Designing a minibinder for a phage head completion protein

The target is a phage head completion protein from Synergistales.

Target sequence: MRSTTTSIGDLRSRVIISRSERTPDGMGGWSIVPLELAVLWASVRVPSFENGVIAGGEVEIRTHIVRVRQTDITMSVQINDIVTWRGFKLVVKACRPLGREWVDFDCRLEAPE

Starting binder: SAAEAMRRIARKYREGGIAAYPEVMRDIRRLLETLPDSPRLFPRLQRLFQSIRRRYLEARRAQ

Modelled complex:
């Protein structure tokens, strides 16, 4: 059964949201490192239906939906930001505000190397 | 305990500054995964995280 209603008690997972940035390495080069944006309560679930199709006909794989409270910080999350959940990296592919209370991040689980 | 782990994380950043930031954030991630369900602990970890992040960004900008 699919639930479209969320209460505060349903946010029982803990996540860190981060963004990759270029950082000078002190030797004239750059490294790509995460910069942590927030530590949040969330719910993390697997969607009931298949992934979206993007322009050009490619299938965009979305494996997880992360729901958080709607705040200035969570509204500032961008596509390709990383949600770290239980050691997994979930790449944000869409940000969907739900009314004034929640934001859903549609994510793809980052494949291991 | 979780409170002891948070104190150790704060000390590690205080002593190591910018150089300690990656290790400190790994420690925070690890602690977050094992944190007991407590109304005081999660907000305390959030405050610790924000404090360290703010200090890191300020220090990084001053370099």
């Amino acid at each position: 059964m699919r639930s479209t209603t969320t209460s505060i008690g349903d946010l029982r997972s803990r996540v860190i949201i981060s963004r990759s940035e270029r950082t000078p390495d002190g030797m004239g080069g750059w490294s790509i490192v995460p910069l942590e944006l927030a530590v949040l309560w969330a719910s993390v679930r697997v969607p009931s239906f298949e992934n979206g199709v993007i322009a050009g006909g490619e299938v965009e794989i979305r494996t997880h939906i992360v729901r958080v409270r709607q705040t200035d910080i969570t509204m500032s999350v961008q596509i390709n930001d990383i949600v770290t959940w239980r050691g997994f990296k979930l790449v944000v592919k869409a940000c969907r505000p739900l009314g004034r209370e929640w934001v859903d991040f549609d994510c793809r689980l980052e494949a291991p190397e | 305990s979780a409170a002891e782990a948070m104190r150790r994380i704060a000390r590690k950043y205080r002593e190591g500054g910018i150089a300690a930031y990656p290790e400190v954030m790994r420690d925070i991630r690890r602690l977050l995964e094992t944190l007991p369900d407590s109304p005081r602990l999660f907000p305390r970890l959030q405050r610790l995280f924000q404090s360290i992040r703010r200090r890191y960004l300020e220090a990084r900008r001053a370099q």

All structures here are predicted, and each effect comes from comparing computed interfaces rather than from measurement.

1. What does tyrosine do in place of Arg29? This arginine, on the binder's second helix, lies against the target's Ile16 and forms a salt bridge with its Glu36. Result: The mutant ranks far below the starting design, and the model cannot place it reliably. Tyrosine has no positive charge to offer Glu36, which probably accounts for the drop.

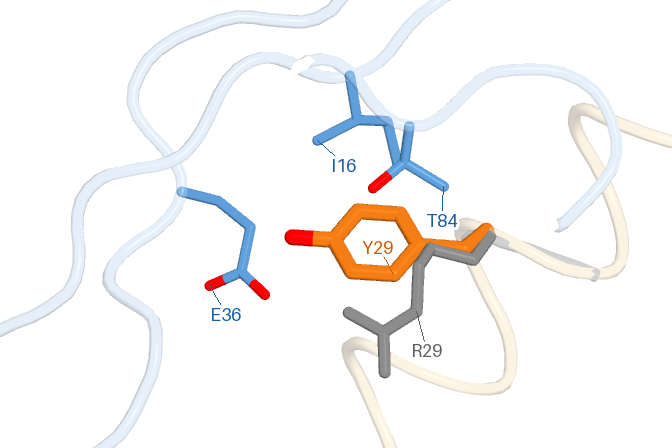
Tyrosine in place of Arg29, laid onto the earlier pose near target Ile16 and Glu36, with the old side chain gray, the new one orange and target residues blue. In every panel, a dashed line is a polar contact in that particular model; the description keeps to bonds found in a majority of the models.

2. What about lysine in place of Arg29, with methionine in place of Gln46? Arg29 pairs with target Glu36, while Gln46, on the third helix, rests on target Val39 and hydrogen-bonds to its backbone. Result: The pair is expected to hurt badly, and no dependable binding position emerges. Lysine keeps the charge but has less reach, and methionine lacks glutamine's amide, so either could be responsible.

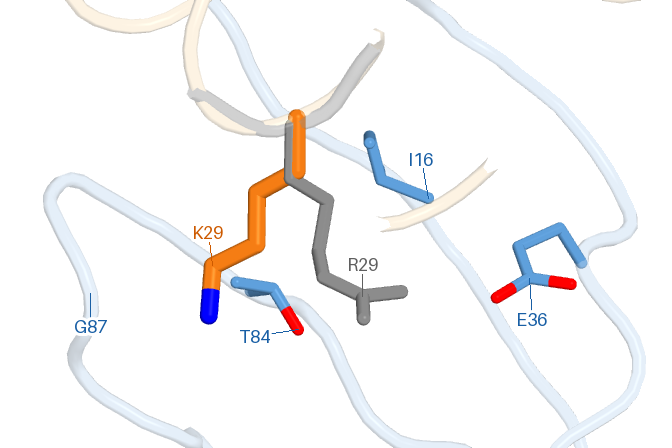
Lysine in place of Arg29, overlaid on the earlier pose beside target Ile16 and Glu36.

3. How does the binder fare with arginine in place of Glu33 and methionine in place of Leu35? Glu33, on the second helix, only grazes the target's Arg86 and Gly87. The binder's Leu35, in the following loop, leans on target Arg14 and bonds to it through the main chain. Result: This mutant ranks higher and becomes the best design so far. Arg33 settles against Arg86 and Gly87, Met35 keeps the hydrogen bond but not the packing, and binder Arg29 now also packs against Glu36. Arginine's longer reach to the target loop may help, despite the like charge of Arg86, but neither swap is tested alone.

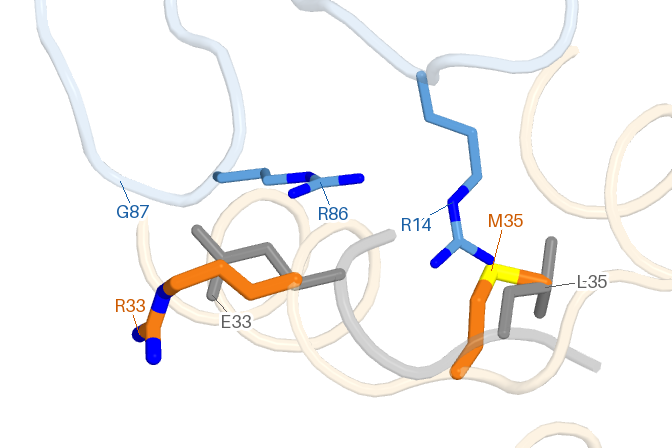
Arginine in place of Glu33 and methionine in place of Leu35, with target Arg14, Arg86 and Gly87.

4. With both swaps carried forward, what follows from lysine in place of both Met25 and Arg29? These second-helix residues each touch target Glu36, and Arg29 also covers target Ile16. Result: The mutant scores far below the best design so far, with its placement uncertain. Positive charge near Glu36 is apparently not enough; methionine's packing or arginine's broad, flat tip may be needed.

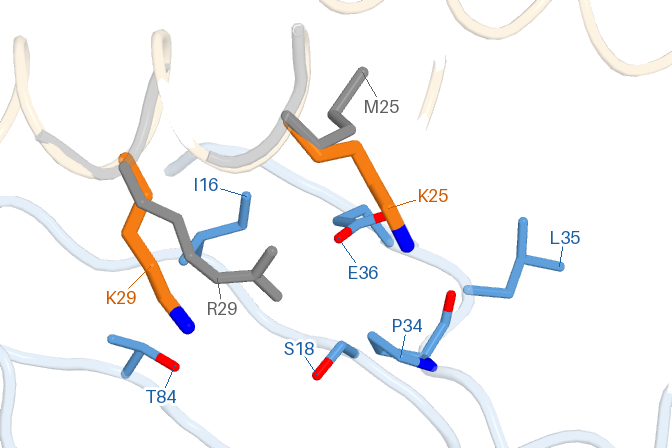
Lysine in place of Met25 and Arg29, set on the earlier pose near target Ile16 and Glu36.

5. What comes of leucine in place of Tyr21 and phenylalanine in place of Leu57? Tyr21, on the second helix, hydrogen-bonds to target Glu36, and Leu57, on the third, meets target Leu35. Result: A much weaker binder is expected, and the model finds no convincing fit. The missing hydroxyl or the bulkier ring could be the cause.

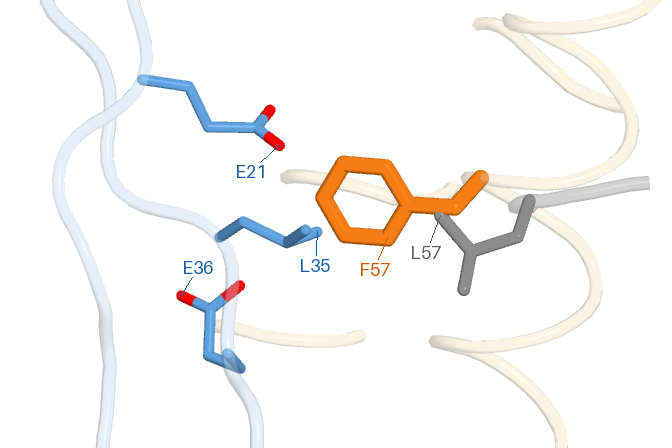
Phenylalanine in place of Leu57, laid onto the earlier pose by target Glu21, Leu35 and Glu36.

6. What if tyrosine in place of Arg29 comes with valine in place of Leu48? Arg29 engages target Ile16 and Glu36, whereas Leu48, on the third helix, has no consistent contact with the target. Result: The mutant ranks far lower. It docks differently, with Tyr29 against the target's Val46, Phe49, Trp85 and Phe88 and hydrogen-bonded to its His64; Val48 makes no lasting contact. This aromatic patch seems a poor substitute for the original site.

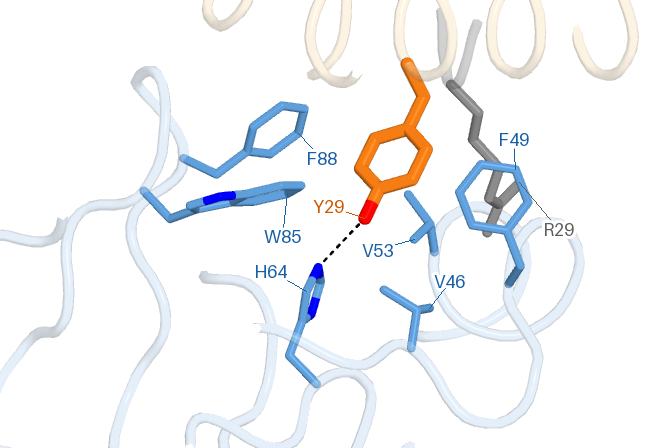
Tyrosine in place of Arg29, with the old binder laid onto the new pose among target Phe49, His64, Trp85 and Phe88.

7. What is the effect of tyrosine in place of Phe49? This ring on the binder's third helix lies along the target strand from Glu36 to Val39. Result: The swap is expected to hurt greatly, leaving the binding position unresolved. Only a hydroxyl is added, which suggests this site has no room or partner for a polar tip.

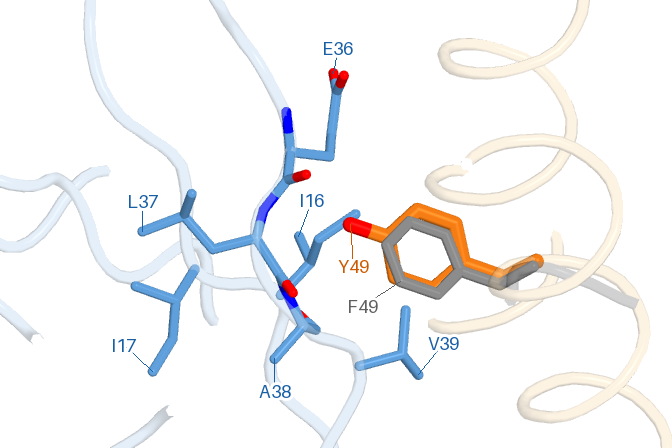
Tyrosine in place of Phe49, overlaid on the earlier pose along target Glu36 to Val39.

8. How does valine do in place of Arg60? Near the end of the third helix, Arg60 forms a salt bridge with target Glu21. Result: The mutant scores far below the best design so far and cannot be docked with confidence. Short, uncharged valine cannot make that bridge, which likely anchors this end of the binder.

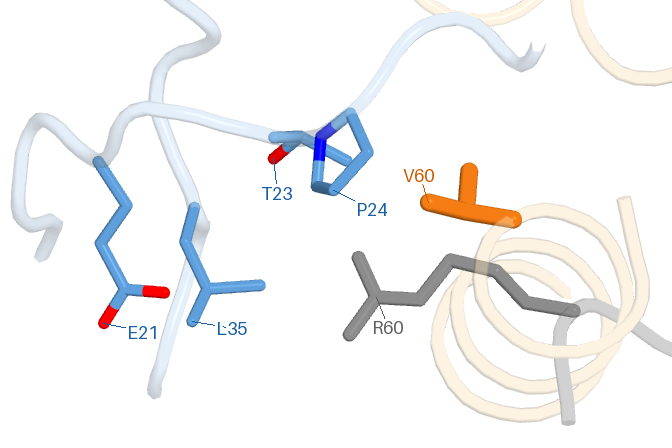
Valine in place of Arg60, near target Glu21 and Leu35.

9. What happens with glutamate in place of Met35? This binder loop residue hydrogen-bonds through its backbone to target Arg14. Result: It ranks far lower, with no trustworthy placement. An acid might seem to suit Arg14, and the contacts do not explain the loss. Since leucine and methionine are both accepted, the loop may need a nonpolar side chain here.

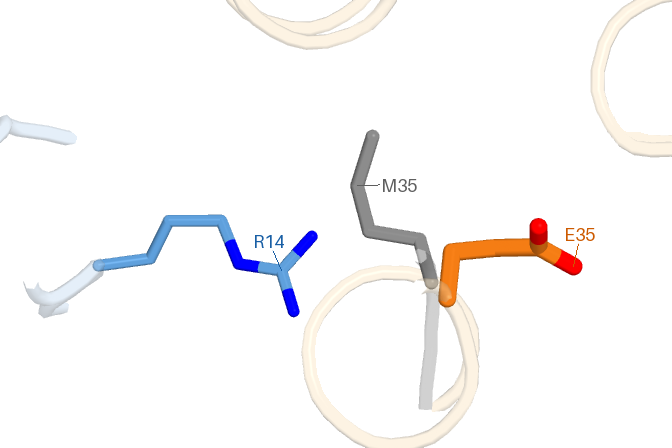
Glutamate in place of Met35, beside target Arg14.

10. What does valine do in place of Leu32? This second-helix leucine touches the target's Arg14, Ile16 and Val39, and its backbone bonds to Arg14. Result: The mutant is expected to be a stronger binder and becomes the best design so far. Val32 keeps its contacts with Arg14 and Ile16 but no longer reaches Val39. Also lost are the hydrogen bonds from binder Tyr21 to Glu36 and binder Pro36 to Arg14, and Arg29's packing on Glu36. These losses do not explain the gain, though a smaller nonpolar side chain may let the helix sit more comfortably.

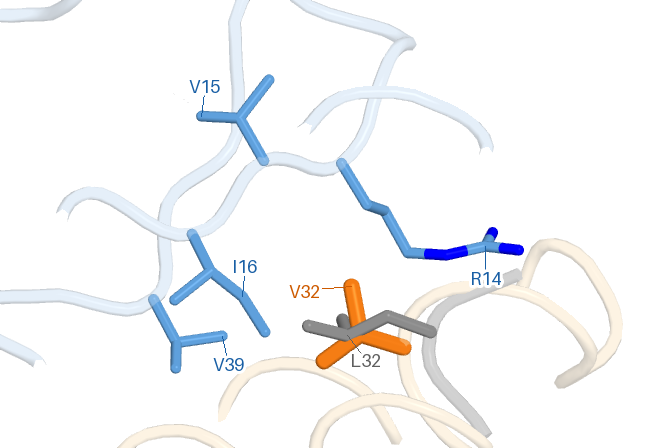
Valine in place of Leu32, with target Arg14, Ile16 and Val39.

11. With Val32 retained, what about leucine in place of Pro39 and phenylalanine in place of Leu57? Pro39, in the binder's loop, has no regular target contact, and Leu57 rests on target Leu35. Result: The pair ranks far lower, and its docking is unclear. Phe57 also appears in the fifth mutant, so crowding is plausible, but losing proline could equally loosen the loop.

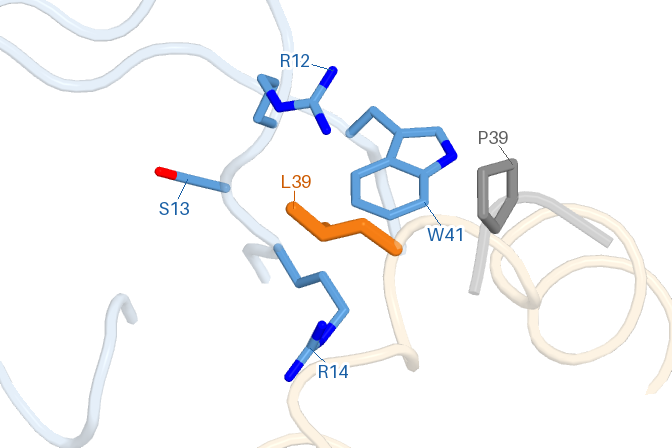
Leucine in place of Pro39, set on the earlier pose near target Arg14 and Trp41.

12. How does tyrosine in place of Arg29 behave in this background? The arginine still lies on target Ile16 and pairs with Glu36. Result: Again the mutant scores far below the best design so far, without a reliable fit. The repeat strengthens the inference that this salt bridge matters.

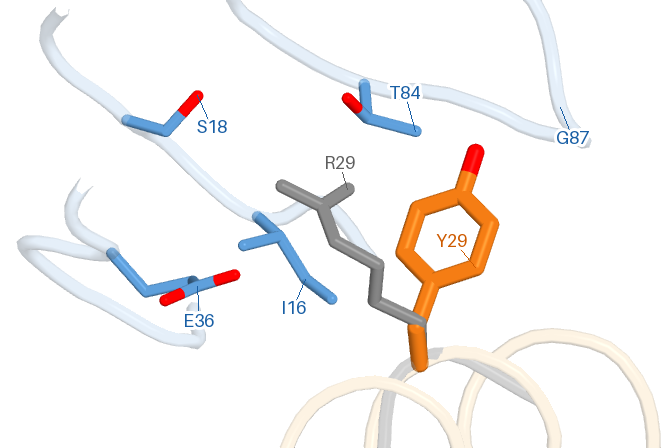
Tyrosine in place of Arg29, laid onto the earlier pose by target Ile16 and Glu36.

13. What follows from tyrosine in place of Phe42? This third-helix ring nestles among the target's Arg14, Val39, Leu40 and Trp41. Result: A far weaker binder is expected, and the model settles on no clear position. The fit is probably snug and largely nonpolar, making an added hydroxyl costly.

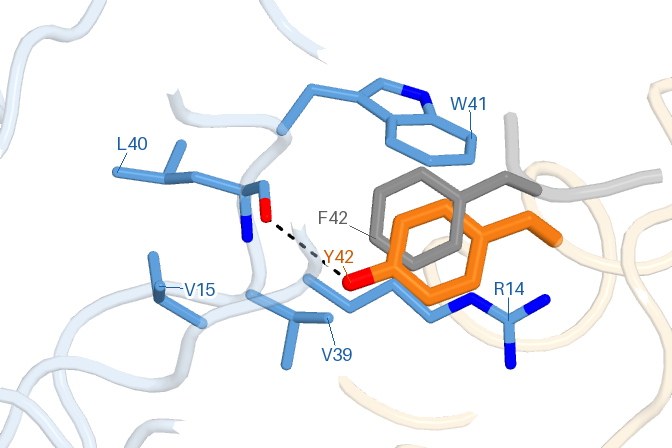
Tyrosine in place of Phe42, among target Arg14, Val39, Leu40 and Trp41.

14. What of aspartate in place of Val32, with tryptophan in place of Gln46? Val32 touches target Arg14 and Ile16, and Gln46 bonds to the backbone of target Val39. Result: The mutant ranks far lower and has no credible placement. A charge against Ile16 or a large ring replacing the amide could each disrupt the interface.

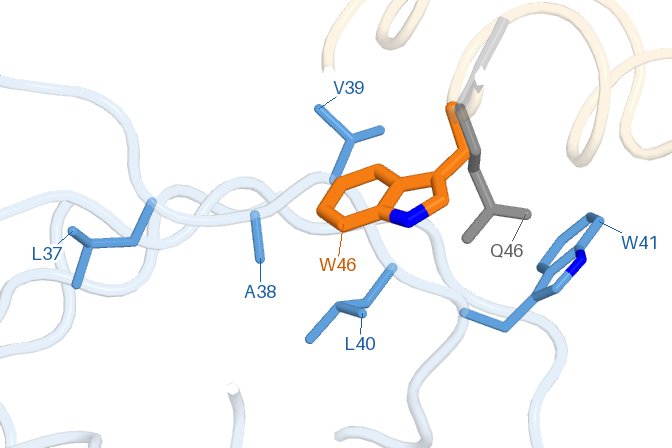
Tryptophan in place of Gln46, overlaid on the earlier pose near target Ala38, Val39 and Leu40.

15. What comes of tryptophan in place of Asp37 and lysine in place of Arg53? Asp37, in the loop, forms a salt bridge with target Arg14, and Arg53, on the third helix, hydrogen-bonds to the backbone of target Glu36. Result: Together they are expected to hurt severely, with the pose left in doubt. Tryptophan removes the charge pair and lysine may fall short of the backbone, but their effects cannot be separated.

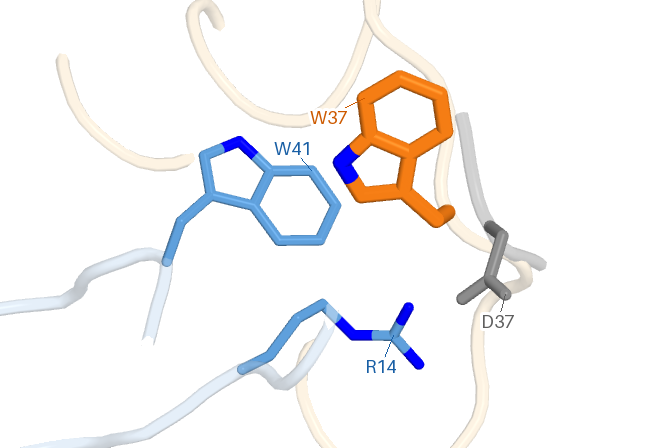
Tryptophan in place of Asp37, set on the earlier pose beside target Arg14 and Trp41.

16. How about leucine in place of Phe42 and tyrosine in place of Arg60? Phe42 sits between target Arg14 and Trp41, while Arg60 pairs with target Glu21. Result: The mutant scores far lower, and no firm docking is found. Leucine offers less surface and tyrosine no charge; both positions have already proved sensitive alone.

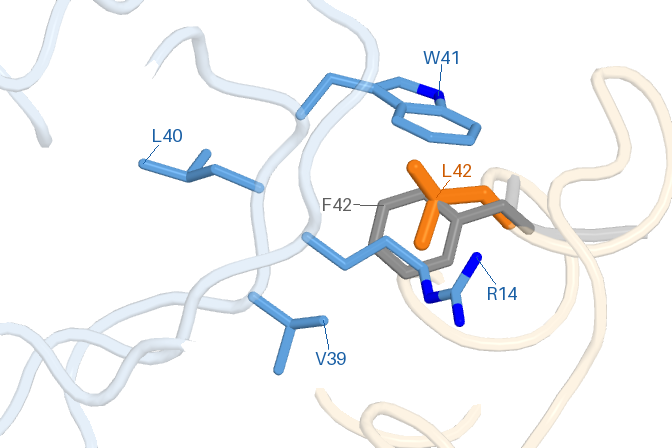
Leucine in place of Phe42, laid onto the earlier pose among target Arg14, Val39 and Trp41.

17. What happens with asparagine in place of Pro39 and tyrosine in place of Phe49? The loop proline has no steady partner on the target, while Phe49 covers target Glu36 to Val39. Result: This mutant ranks below the best design so far. The binder adopts another pose, with Tyr49 against target Phe88 and Leu109 and Asn39 making no consistent contact. As in the seventh mutant, the hydroxyl may be unwelcome at the original site, though the loop swap could contribute.

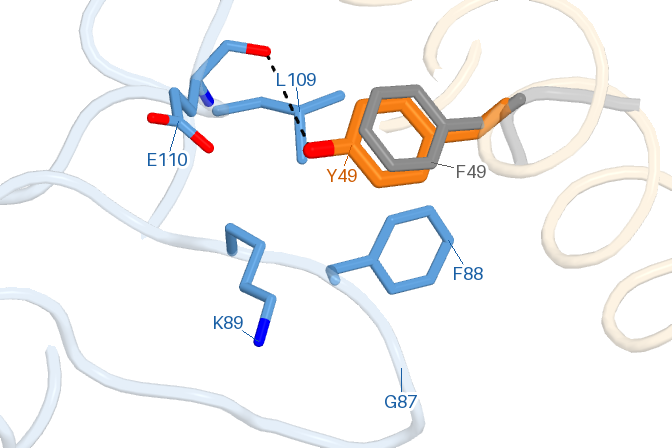
Tyrosine in place of Phe49, with the old binder laid onto the new pose near target Phe88 and Leu109.

18. What does glutamate do in place of Gln50? This third-helix residue just brushes the target's Leu37, Ala38 and Ile73. Result: The mutant ranks about level with the best design so far, and the swap is not kept. Glu50 has no steady target contact, suggesting that this position contributes little.

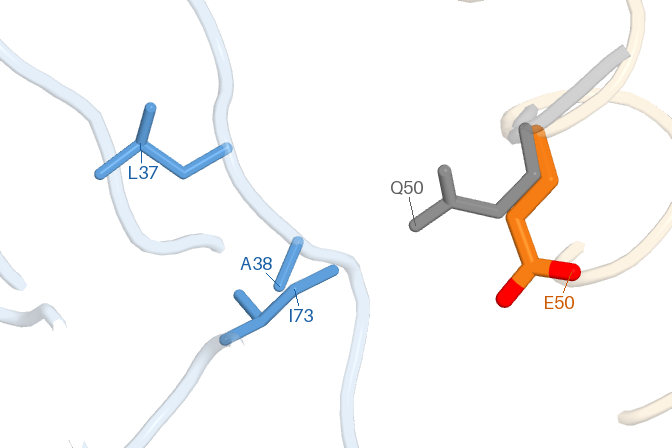
Glutamate in place of Gln50, near target Leu37, Ala38 and Ile73.

The best design overall is the tenth mutant, carrying Val32, Arg33 and Met35. It ranks far above the start, with a confidently predicted interface.

Final binder: SAAEAMRRIARKYREGGIAAYPEVMRDIRRLVRTMPDSPRLFPRLQRLFQSIRRRYLEARRAQ

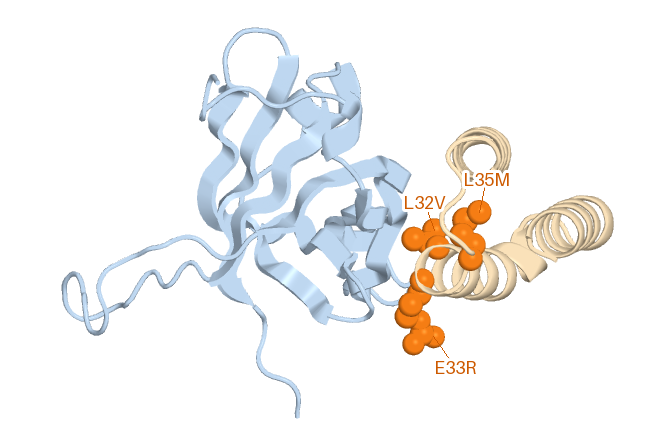
The final complex, with the target pale blue, the binder pale orange and the changed side chains as orange spheres.

What does this target want from a binder? The predictions favor nonpolar packing flanked by salt bridges. Phenylalanine suits binder positions 42 and 49, along the target strand from Glu36 to Trp41. Arginine suits positions 29 and 60, opposite target Glu36 and Glu21. Around target Arg14, the favored arrangement is a small nonpolar valine at 32, methionine at 35 and aspartate at 37, with Arg33 reaching target Arg86. Binder Gln46 and Arg53 bond to the target's backbone, and Met25 and Leu57 add packing, although these, like Asp37, are changed only in pairs.

The predictions argue against adding a hydroxyl to either phenylalanine, removing the charge at 29 or 60, or putting glutamate at 35. Even lysine at 29 appears only in mutants that rank far lower.